# A nanobody against a VOC family protein from Actinomycetes

The target, a VOC family protein from Actinomycetes: MIPFDTPDPRRLARWWADRLGAEVVLDADGFFCILAVPGWSTNLGFQLVESPTAGKNRVHLDLGWDEGQEREQGVAAWVDAGAEHLGQRGEADFHWDTFADPDGNQFCISSAH

The starting nanobody, numbered sequentially along its chain: QVQLQESGGGLVQAGGSLRLSCAASGSLSGYDLLGWYRQAPGKEREQVAGIFSDGSTGYADSVKGRFTISRDNDTVYLQMNSLKPEDTAVYYCAAARFDTGLGPRLYRYWGQGTQVTVSS

Predicted starting complex, target first:
């Protein structure tokens, strides 16, 4: 299981559940949530921490665009859902976009998966 | 499994302090989340503080800045400052273990409870 430190486990877990098409499968009174993502071999955890460590996360998720997803529409959908778009990066034949979740955790989405 | 016994409850005036202790019958190192819960008359039991196995702590909004959870190898503490009449409840210690084997499960073990009464 990969835990996130967050001041609001229910809010952050539900946000990721919506974005990943996943399910919150355990809720320990709002102090800890477990998210099960379809097709993943591990779960995401969300641990109540009043003041998480500030700054860029030292580990980040590397996700893929859905097959057939037009990139600009995908970026707009994630931003509309509450992600911050930090920019596009890559080479001519491989690109990714970097985002922050509502807590400021950075993650990437790429066309290669 | 682990047996938990709370102590340190009692009657205190508003603005006062109490320190609760929770003695375990064995090591608490096998548990993922240790916590303090409370139940006021006519209300649901709520978790007010938690300490994770990595030492991280979390609090309910209603007690932030007033309550502090801490632990030793076999004891969990709750320091309660600036107590209010609405803090009046039975306080329970709990030890929780998450099992992520065939599906996430929460195993929780409870103490007997200690009464805290805050008079105005």
């Amino acid at each position: 299981m990969i835990p996130f430190d967050t001041p609001d486990p229910r809010r952050l877990a539900r946000w990721w559940a919506d974005r990943l098409g996943a399910e919150v499968v355990l809720d320990a009174d709002g102090f800890f949530c477990i998210l099960a993502v379809p097709g993943w071999s591990t779960n995401l955890g969300f641990q109540l921490v009043e003041s998480p460590t500030a700054g860029k996360n030292r580990v980040h998720l590397d996700l893929g665009w859905d097959e057939g997803q037009e990139r600009e529409q995908g970026v707009a959908a994630w931003v509309d859902a509450g992600a911050e778009h930090l920019g596009q990066r890559g080479e001519a034949d491989f690109h990714w976009d970097t985002f922050a979740d509502p807590d400021g955790n950075q993650f990437c989405i790429s066309s290669a998966h | 499994q682990v047996q938990l016994q709370e102590s340190g409850g009692g009657l205190v005036q508003a603005g006062g302090s109490l320190r609760l202790s929770c003695a375990a019958s064995g090591s608490l190192s096998g548990y993922d989340l240790l916590g303090w819960y409370r139940q006021a008359p006519g209300k649901e039991r709520e978790q007010v503080a938690g300490i994770f196995s990595d030492g991280s702590t979390g609090y309910a909004d209603s007690v932030k800045g007033r309550f502090t959870i801490s632990r030793d190898n076999d004891t969990v503490y709750l320091q309660m400052n600036s107590l209010k009449p609405e803090d009046t409840a039975v306080y329970y210690c709990a030890a929780a273990r998450f099992d992520t084997g065939l599906g996430p499960r929460l195993y929780r073990y409870w103490g007997q409870g200690t009464q805290v009464t805050v008079s105005s």

All structures, and all verdicts on whether a mutation strengthened, weakened or maintained binding, came from computation rather than measurement.

## CDR3 and the target's Phe32

The first trial made the mutation Phe98Trp in the binder's CDR3, where phenylalanine had packed against the target's Phe32. It was predicted to boost binding, and the variant became the incumbent, the design on which further mutations were built and against which they were judged. Trp98 kept the contact and also reached the target's Leu26 and Ile34, so its larger ring probably covered more of this hydrophobic strand surface. Nearby, the binder's Gly101 gained a backbone hydrogen bond to the target's Asn43.

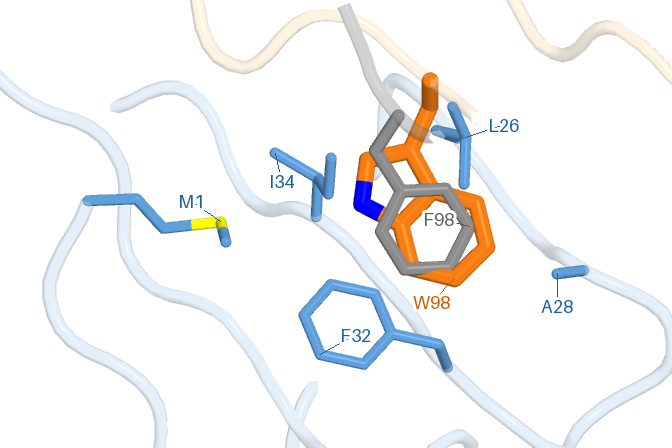
Phe98Trp among the target's Met1, Leu26, Ala28, Phe32 and Ile34, with the old side chain in gray, the new one in orange and target residues in blue. The close-ups each come from a single predicted structure, whose polar contacts are dashed; a bond that most other predictions lack is treated as absent in the text.

## Around the target's Phe31 and Leu48

Next came Leu33Met+Gly58Asn. Leu33 in CDR1 had rested against the target's Phe31, while Gly58 in CDR2 only grazed the target's Phe31 and Leu48. Predicted binding was greatly diminished. No reliable bound arrangement emerged, so there were no new contacts to interpret. A polar amide may have suited this nonpolar spot poorly, or methionine may have fitted less well than leucine.

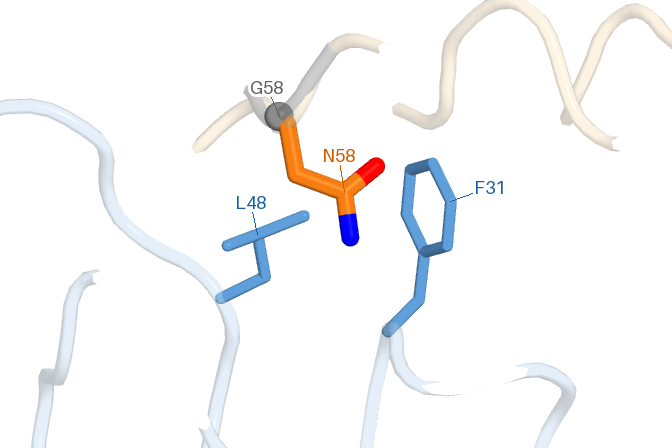
Gly58Asn, with the variant superimposed on the earlier design's pose, beside the target's Phe31 and Leu48.

Leu33Lys+Leu102His altered the same CDR1 leucine along with one in CDR3 that brushed the target's Trp40 through Asn43. This pair was also predicted to diminish binding sharply, and the binder could not be placed with confidence. A charge against the target's Phe31 would plausibly be costly, although the histidine could have contributed.

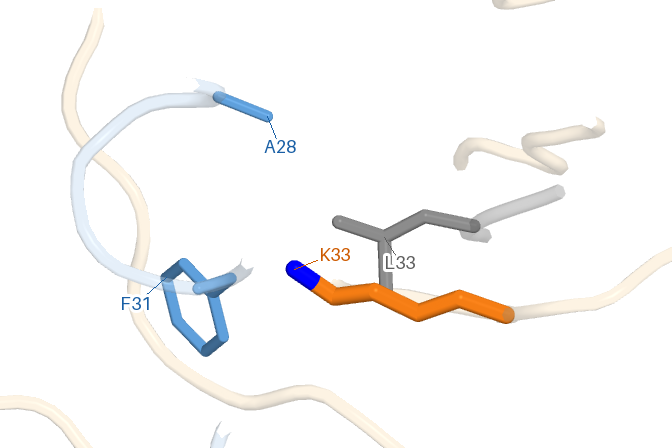
Leu33Lys near the target's Ala28 and Phe31.

Gly58Ala+Ala96Leu enlarged both the CDR2 glycine near the target's Leu48 and a CDR3 alanine with no persistent target contact. The computation indicated a boost in binding, and this variant became the incumbent. Ala58 packed against the target's Leu48, and Leu96 lightly touched its Ala28 and Asp29, though the binder's Phe52 lost contact with the target's Phe32. The added nonpolar bulk may have filled small gaps, but neither mutation was tested alone.

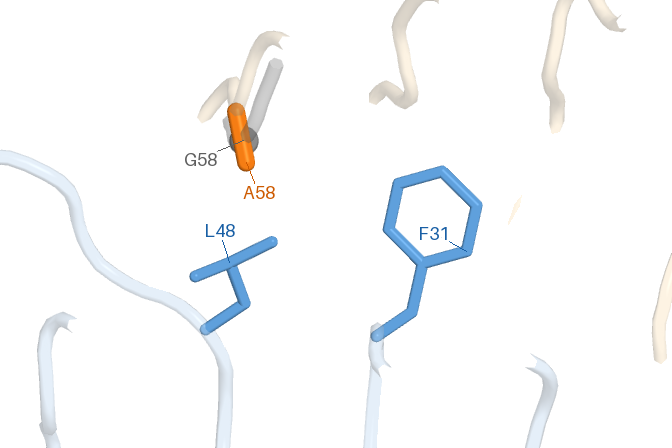
Gly58Ala beside the target's Phe31 and Leu48.

## CDR3 and CDR2 near the target's Leu26 and Gln47

Arg105Thr replaced a CDR3 arginine that only skimmed the target's Leu26. Binding was predicted to stay about the same, and the incumbent was kept. Threonine made the same marginal contact, suggesting that neither length nor charge mattered much here.

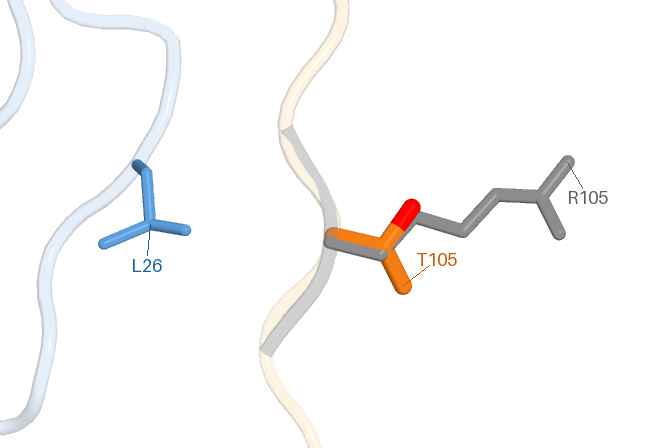
Arg105Thr near the target's Leu26.

The following trial combined Ser56Gly+Arg97Glu+Gly101Tyr. In CDR2, Ser56 had formed a hydrogen bond with the target's Gln47. In CDR3, Arg97 had no lasting contact, and the backbone of Gly101 had bonded to the target's Asn43. Together the mutations were predicted to boost binding, and all three passed into a new incumbent.

None of the new residues touched the target consistently. Instead, the binder's Thr100 took up a hydrogen bond to the target's Asn43 and packed against its Ile34, which the binder's Pro104 had left. CDR3 may have settled differently, but the contacts did not clearly explain the gain or single out one mutation.

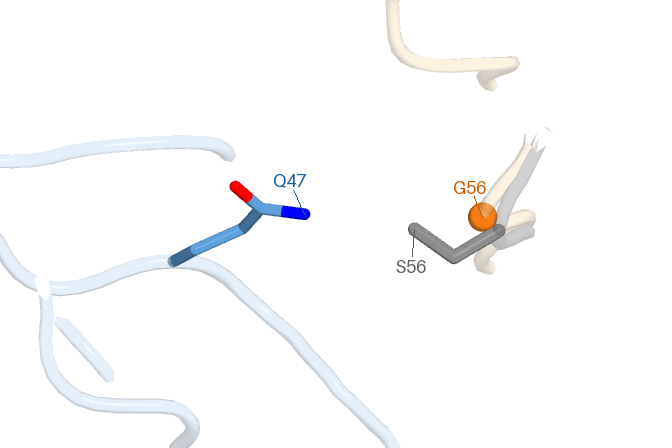
Ser56Gly next to the target's Gln47.

Trp98Leu+Leu106Ile changed two hydrophobic CDR3 residues. In the incumbent, both lay against the target's Leu26 and Ala28, and Trp98 also met its Phe32. The pair was predicted to diminish binding severely. Ile106 retained both partners, whereas Leu98 kept only Leu26, and the binder's Thr100 lost its contacts with the target's Ile34 and Asn43. Loss of the broad ring was the likelier cause, consistent with the first trial, though an effect of isoleucine could not be excluded.

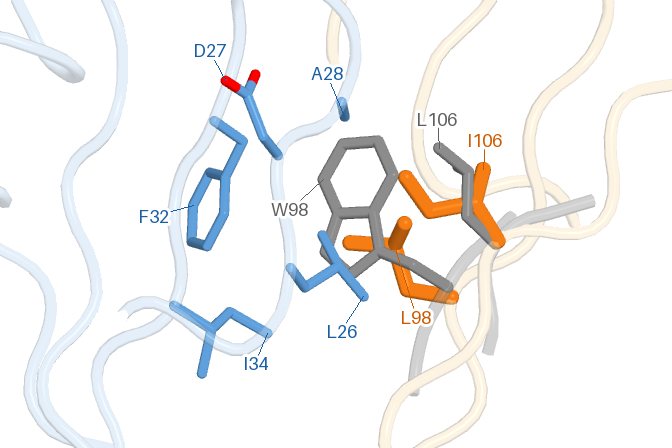
Trp98Leu+Leu106Ile with the target's Leu26, Asp27, Ala28, Phe32 and Ile34.

Arg105Lys returned to the arginine at the edge of the target's Leu26, this time keeping the charge. It made no appreciable difference to predicted binding and was not adopted. Lysine barely reached that leucine, as expected of a peripheral position.

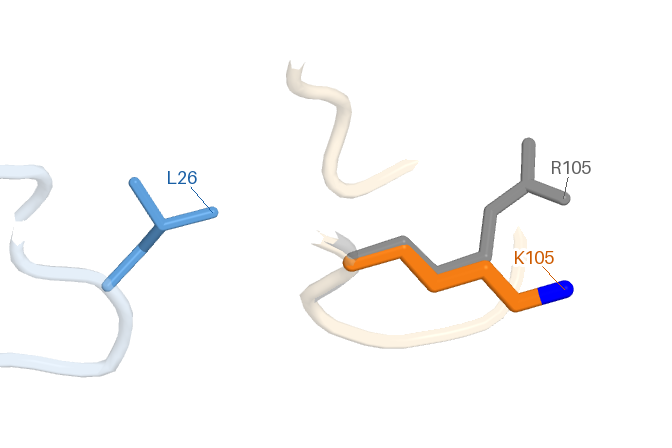
Arg105Lys near the target's Leu26.

Asp32Asn+Arg105Lys paired that mutation with the neutralization of a CDR1 aspartate that had no regular partner on the target. Again the predictions showed binding essentially preserved, and the incumbent stood. Asn32 found no partner either, and Lys105 remained marginal, so the aspartate's charge appeared dispensable.

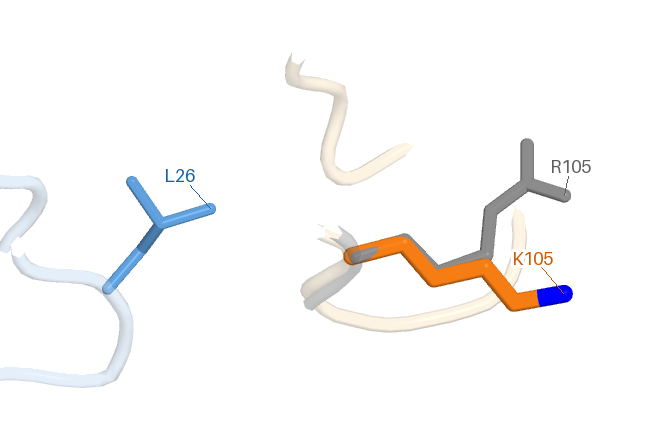
Arg105Lys, one mutation of the pair, beside the target's Leu26.

## The CDR3 loop and the target's Gln47

Gly103Asp placed an acid at a CDR3 position that had made no steady contact. Predicted binding held roughly level, so the mutation was not carried forward. Asp103 stayed clear of the target, but other contacts shifted. The binder's Thr100 exchanged the target's Ile34 and Asn43 for Met1, its Phe52 reached the target's Leu48, and its Lys64 formed a salt bridge with the target's Glu50. These gains and losses may have balanced, or may simply have mattered little.

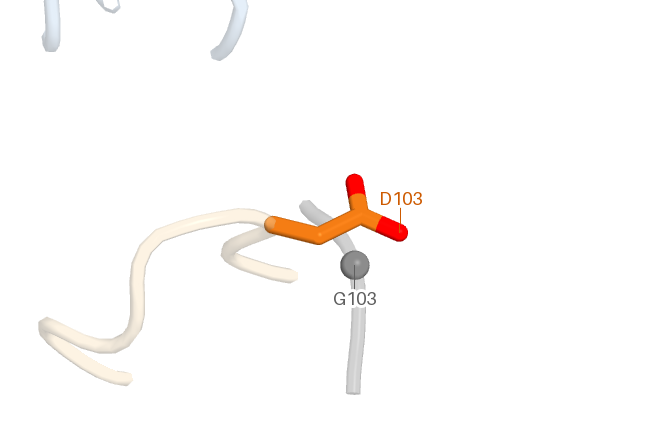
Gly103Asp, with no target residue close enough to be drawn.

Asp54Gln lengthened and neutralized a CDR2 side chain that had been hydrogen-bonded to the target's Gln47. This was predicted to diminish binding, and the incumbent remained. Gln54 made no stable contact. Although glutamine can form hydrogen bonds, the shorter carboxylate probably offered a better placed and stronger acceptor for the target's amide.

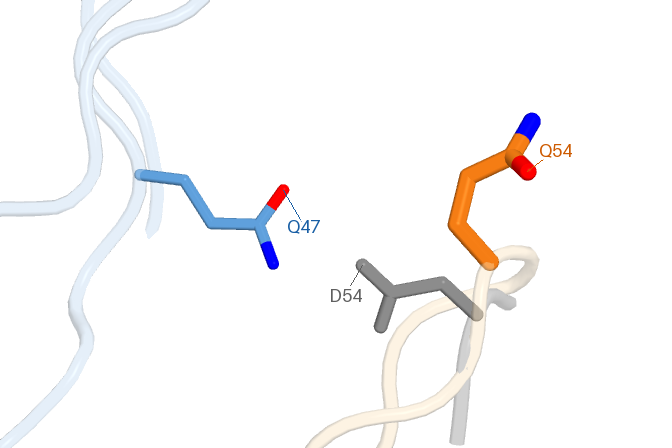
Asp54Gln beside the target's Gln47.

Tyr107Thr removed a CDR3 ring that had not engaged the target persistently. With computed binding nearly unchanged, the incumbent was retained. Threonine likewise made no lasting contact, which suggested that this position contributed little to recognition.

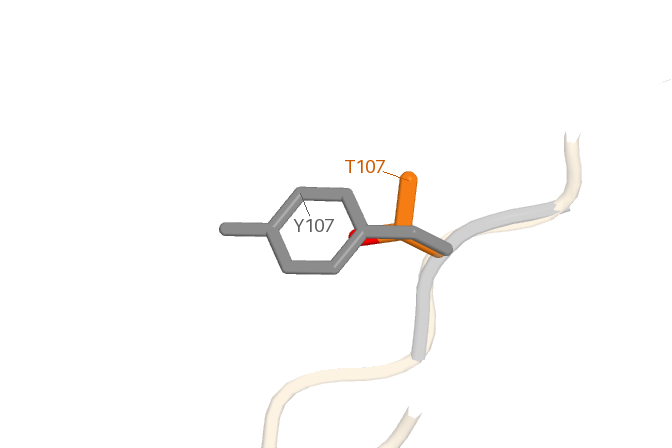
Tyr107Thr, with no target residue within drawing range.

## Near the target's Leu48 and Ile34, and along CDR1

Ala58Met+Thr100Asp altered the CDR2 alanine packed against the target's Leu48 and the CDR3 threonine that touched its Ile34 and bonded to its Asn43. The combination was predicted to diminish binding greatly.

Met58 reached the target's Phe31 as well as Leu48, while the binder's framework Tyr37 lost its contact with Phe31. Asp100 kept the hydrogen bond but packed against the target's Met1 in place of Ile34. Methionine may have crowded the interface, or the carboxylate may have been costly to bury among nonpolar residues. New contacts elsewhere, including a salt bridge from the binder's Lys64 to the target's Glu50, evidently did not compensate.

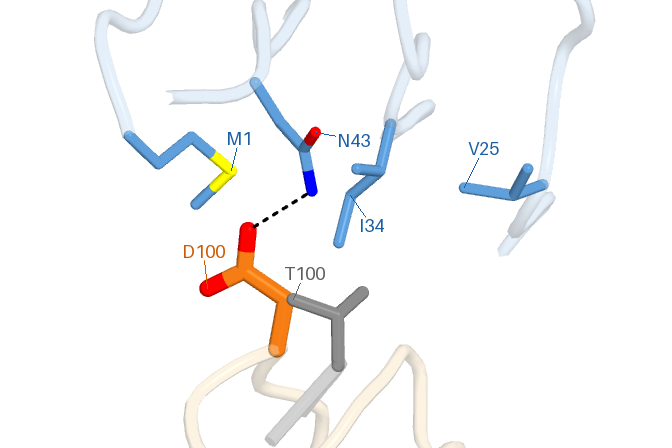
Thr100Asp among the target's Met1, Val25, Ile34 and Asn43.

Tyr31Phe took the hydroxyl from a CDR1 residue with no sustained target contact. The models left binding about where it was, and the mutation was set aside. The new phenylalanine also stayed off the target, so the hydroxyl probably had no role at the interface.

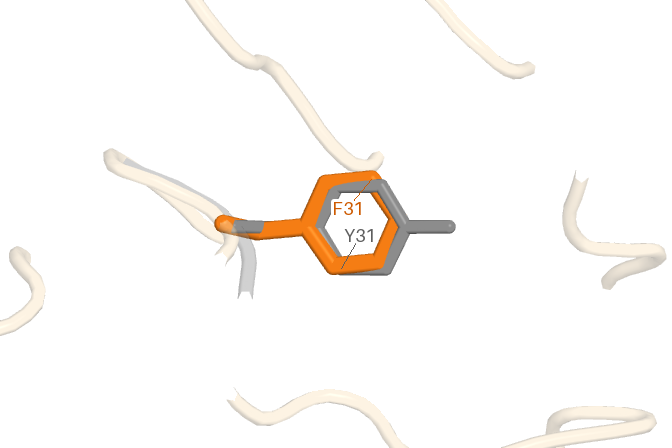
The binder's Tyr31Phe, with no target residue near enough to show.

## The target's Gln47 and the flank of CDR3

Asp54Tyr put an aromatic ring in place of the aspartate bonded to the target's Gln47. The mutation was predicted to diminish binding steeply. Tyr54 packed against that glutamine without the hydrogen bond, and the binder's Thr100 lost its bond to the target's Asn43, despite added contacts with the target's Glu50. As with Asp54Gln, the likely lesson was that this site preferred a short acceptor, for which packing was no substitute.

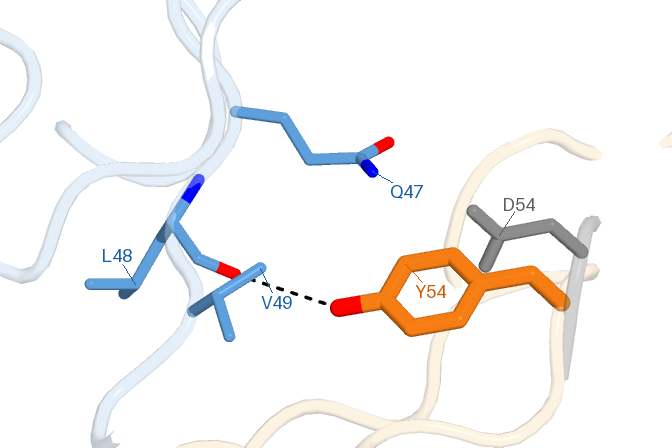
Asp54Tyr with the target's Gln47, Leu48 and Val49.

Gly103Asp+Arg105Lys+Tyr107Thr combined three CDR3 mutations at positions where only Arg105 had even brushed the target, at Leu26. Predicted binding was largely unaffected, and the incumbent stayed. The new side chains remained peripheral, and the surrounding contacts shifted as they had with Gly103Asp alone. Individually neutral mutations thus added up to no benefit.

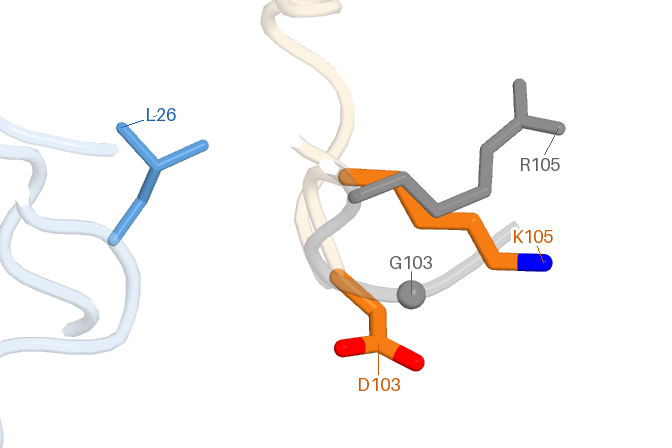
Arg105Lys and Gly103Asp, shown with the target's Leu26.

## The assembled interface

The best design was the incumbent from the sixth trial, carrying Ser56Gly+Gly58Ala+Ala96Leu+Arg97Glu+Phe98Trp+Gly101Tyr. It was predicted to bind far better than the starting nanobody, although its interface was modelled with only moderate confidence.

Its sequence: QVQLQESGGGLVQAGGSLRLSCAASGSLSGYDLLGWYRQAPGKEREQVAGIFSDGGTAYADSVKGRFTISRDNDTVYLQMNSLKPEDTAVYYCAALEWDTYLGPRLYRYWGQGTQVTVSS

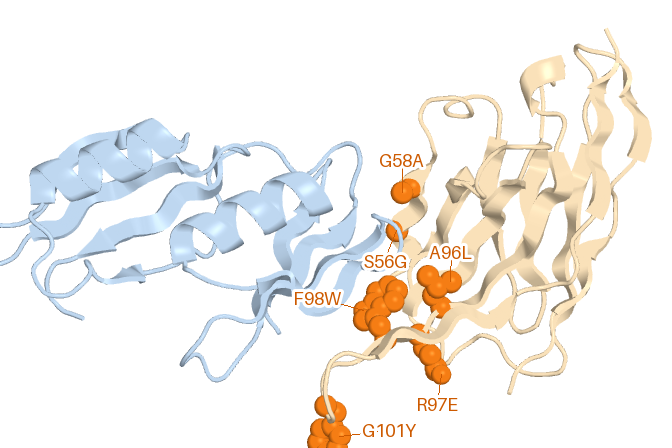
The whole final complex, with the target in pale blue, the binder in pale orange and side chains that differ from the start as orange spheres.

The predictions favored broad hydrophobic cover of the target's strands. Tryptophan at binder position 98 spanned the target's Leu26, Ala28 and Phe32, flanked by the binder's Leu106 and Pro104. The binder's Leu33, Tyr37, Gln47 and Phe52 surrounded the target's Phe31, and a small alanine at position 58 met the target's Leu48.

Among polar contacts, the clearest predicted preference was for aspartate at binder position 54, facing the target's Gln47. The binder's Thr100 bonded to the target's Asn43, though that bond could be lost without penalty. Its Tyr37 and Arg108 engaged the target's Asp29 and its Tyr59 and Lys64 met Glu50, but these positions were never varied. Binder positions 31, 32, 103, 105 and 107 tolerated the substitutions tried.

The predictions argued against glutamine or tyrosine at binder position 54. On the weaker evidence of paired mutations, they also disfavored shrinking Trp98, replacing Leu33, putting anything larger than alanine at 58, and placing an acid at 100.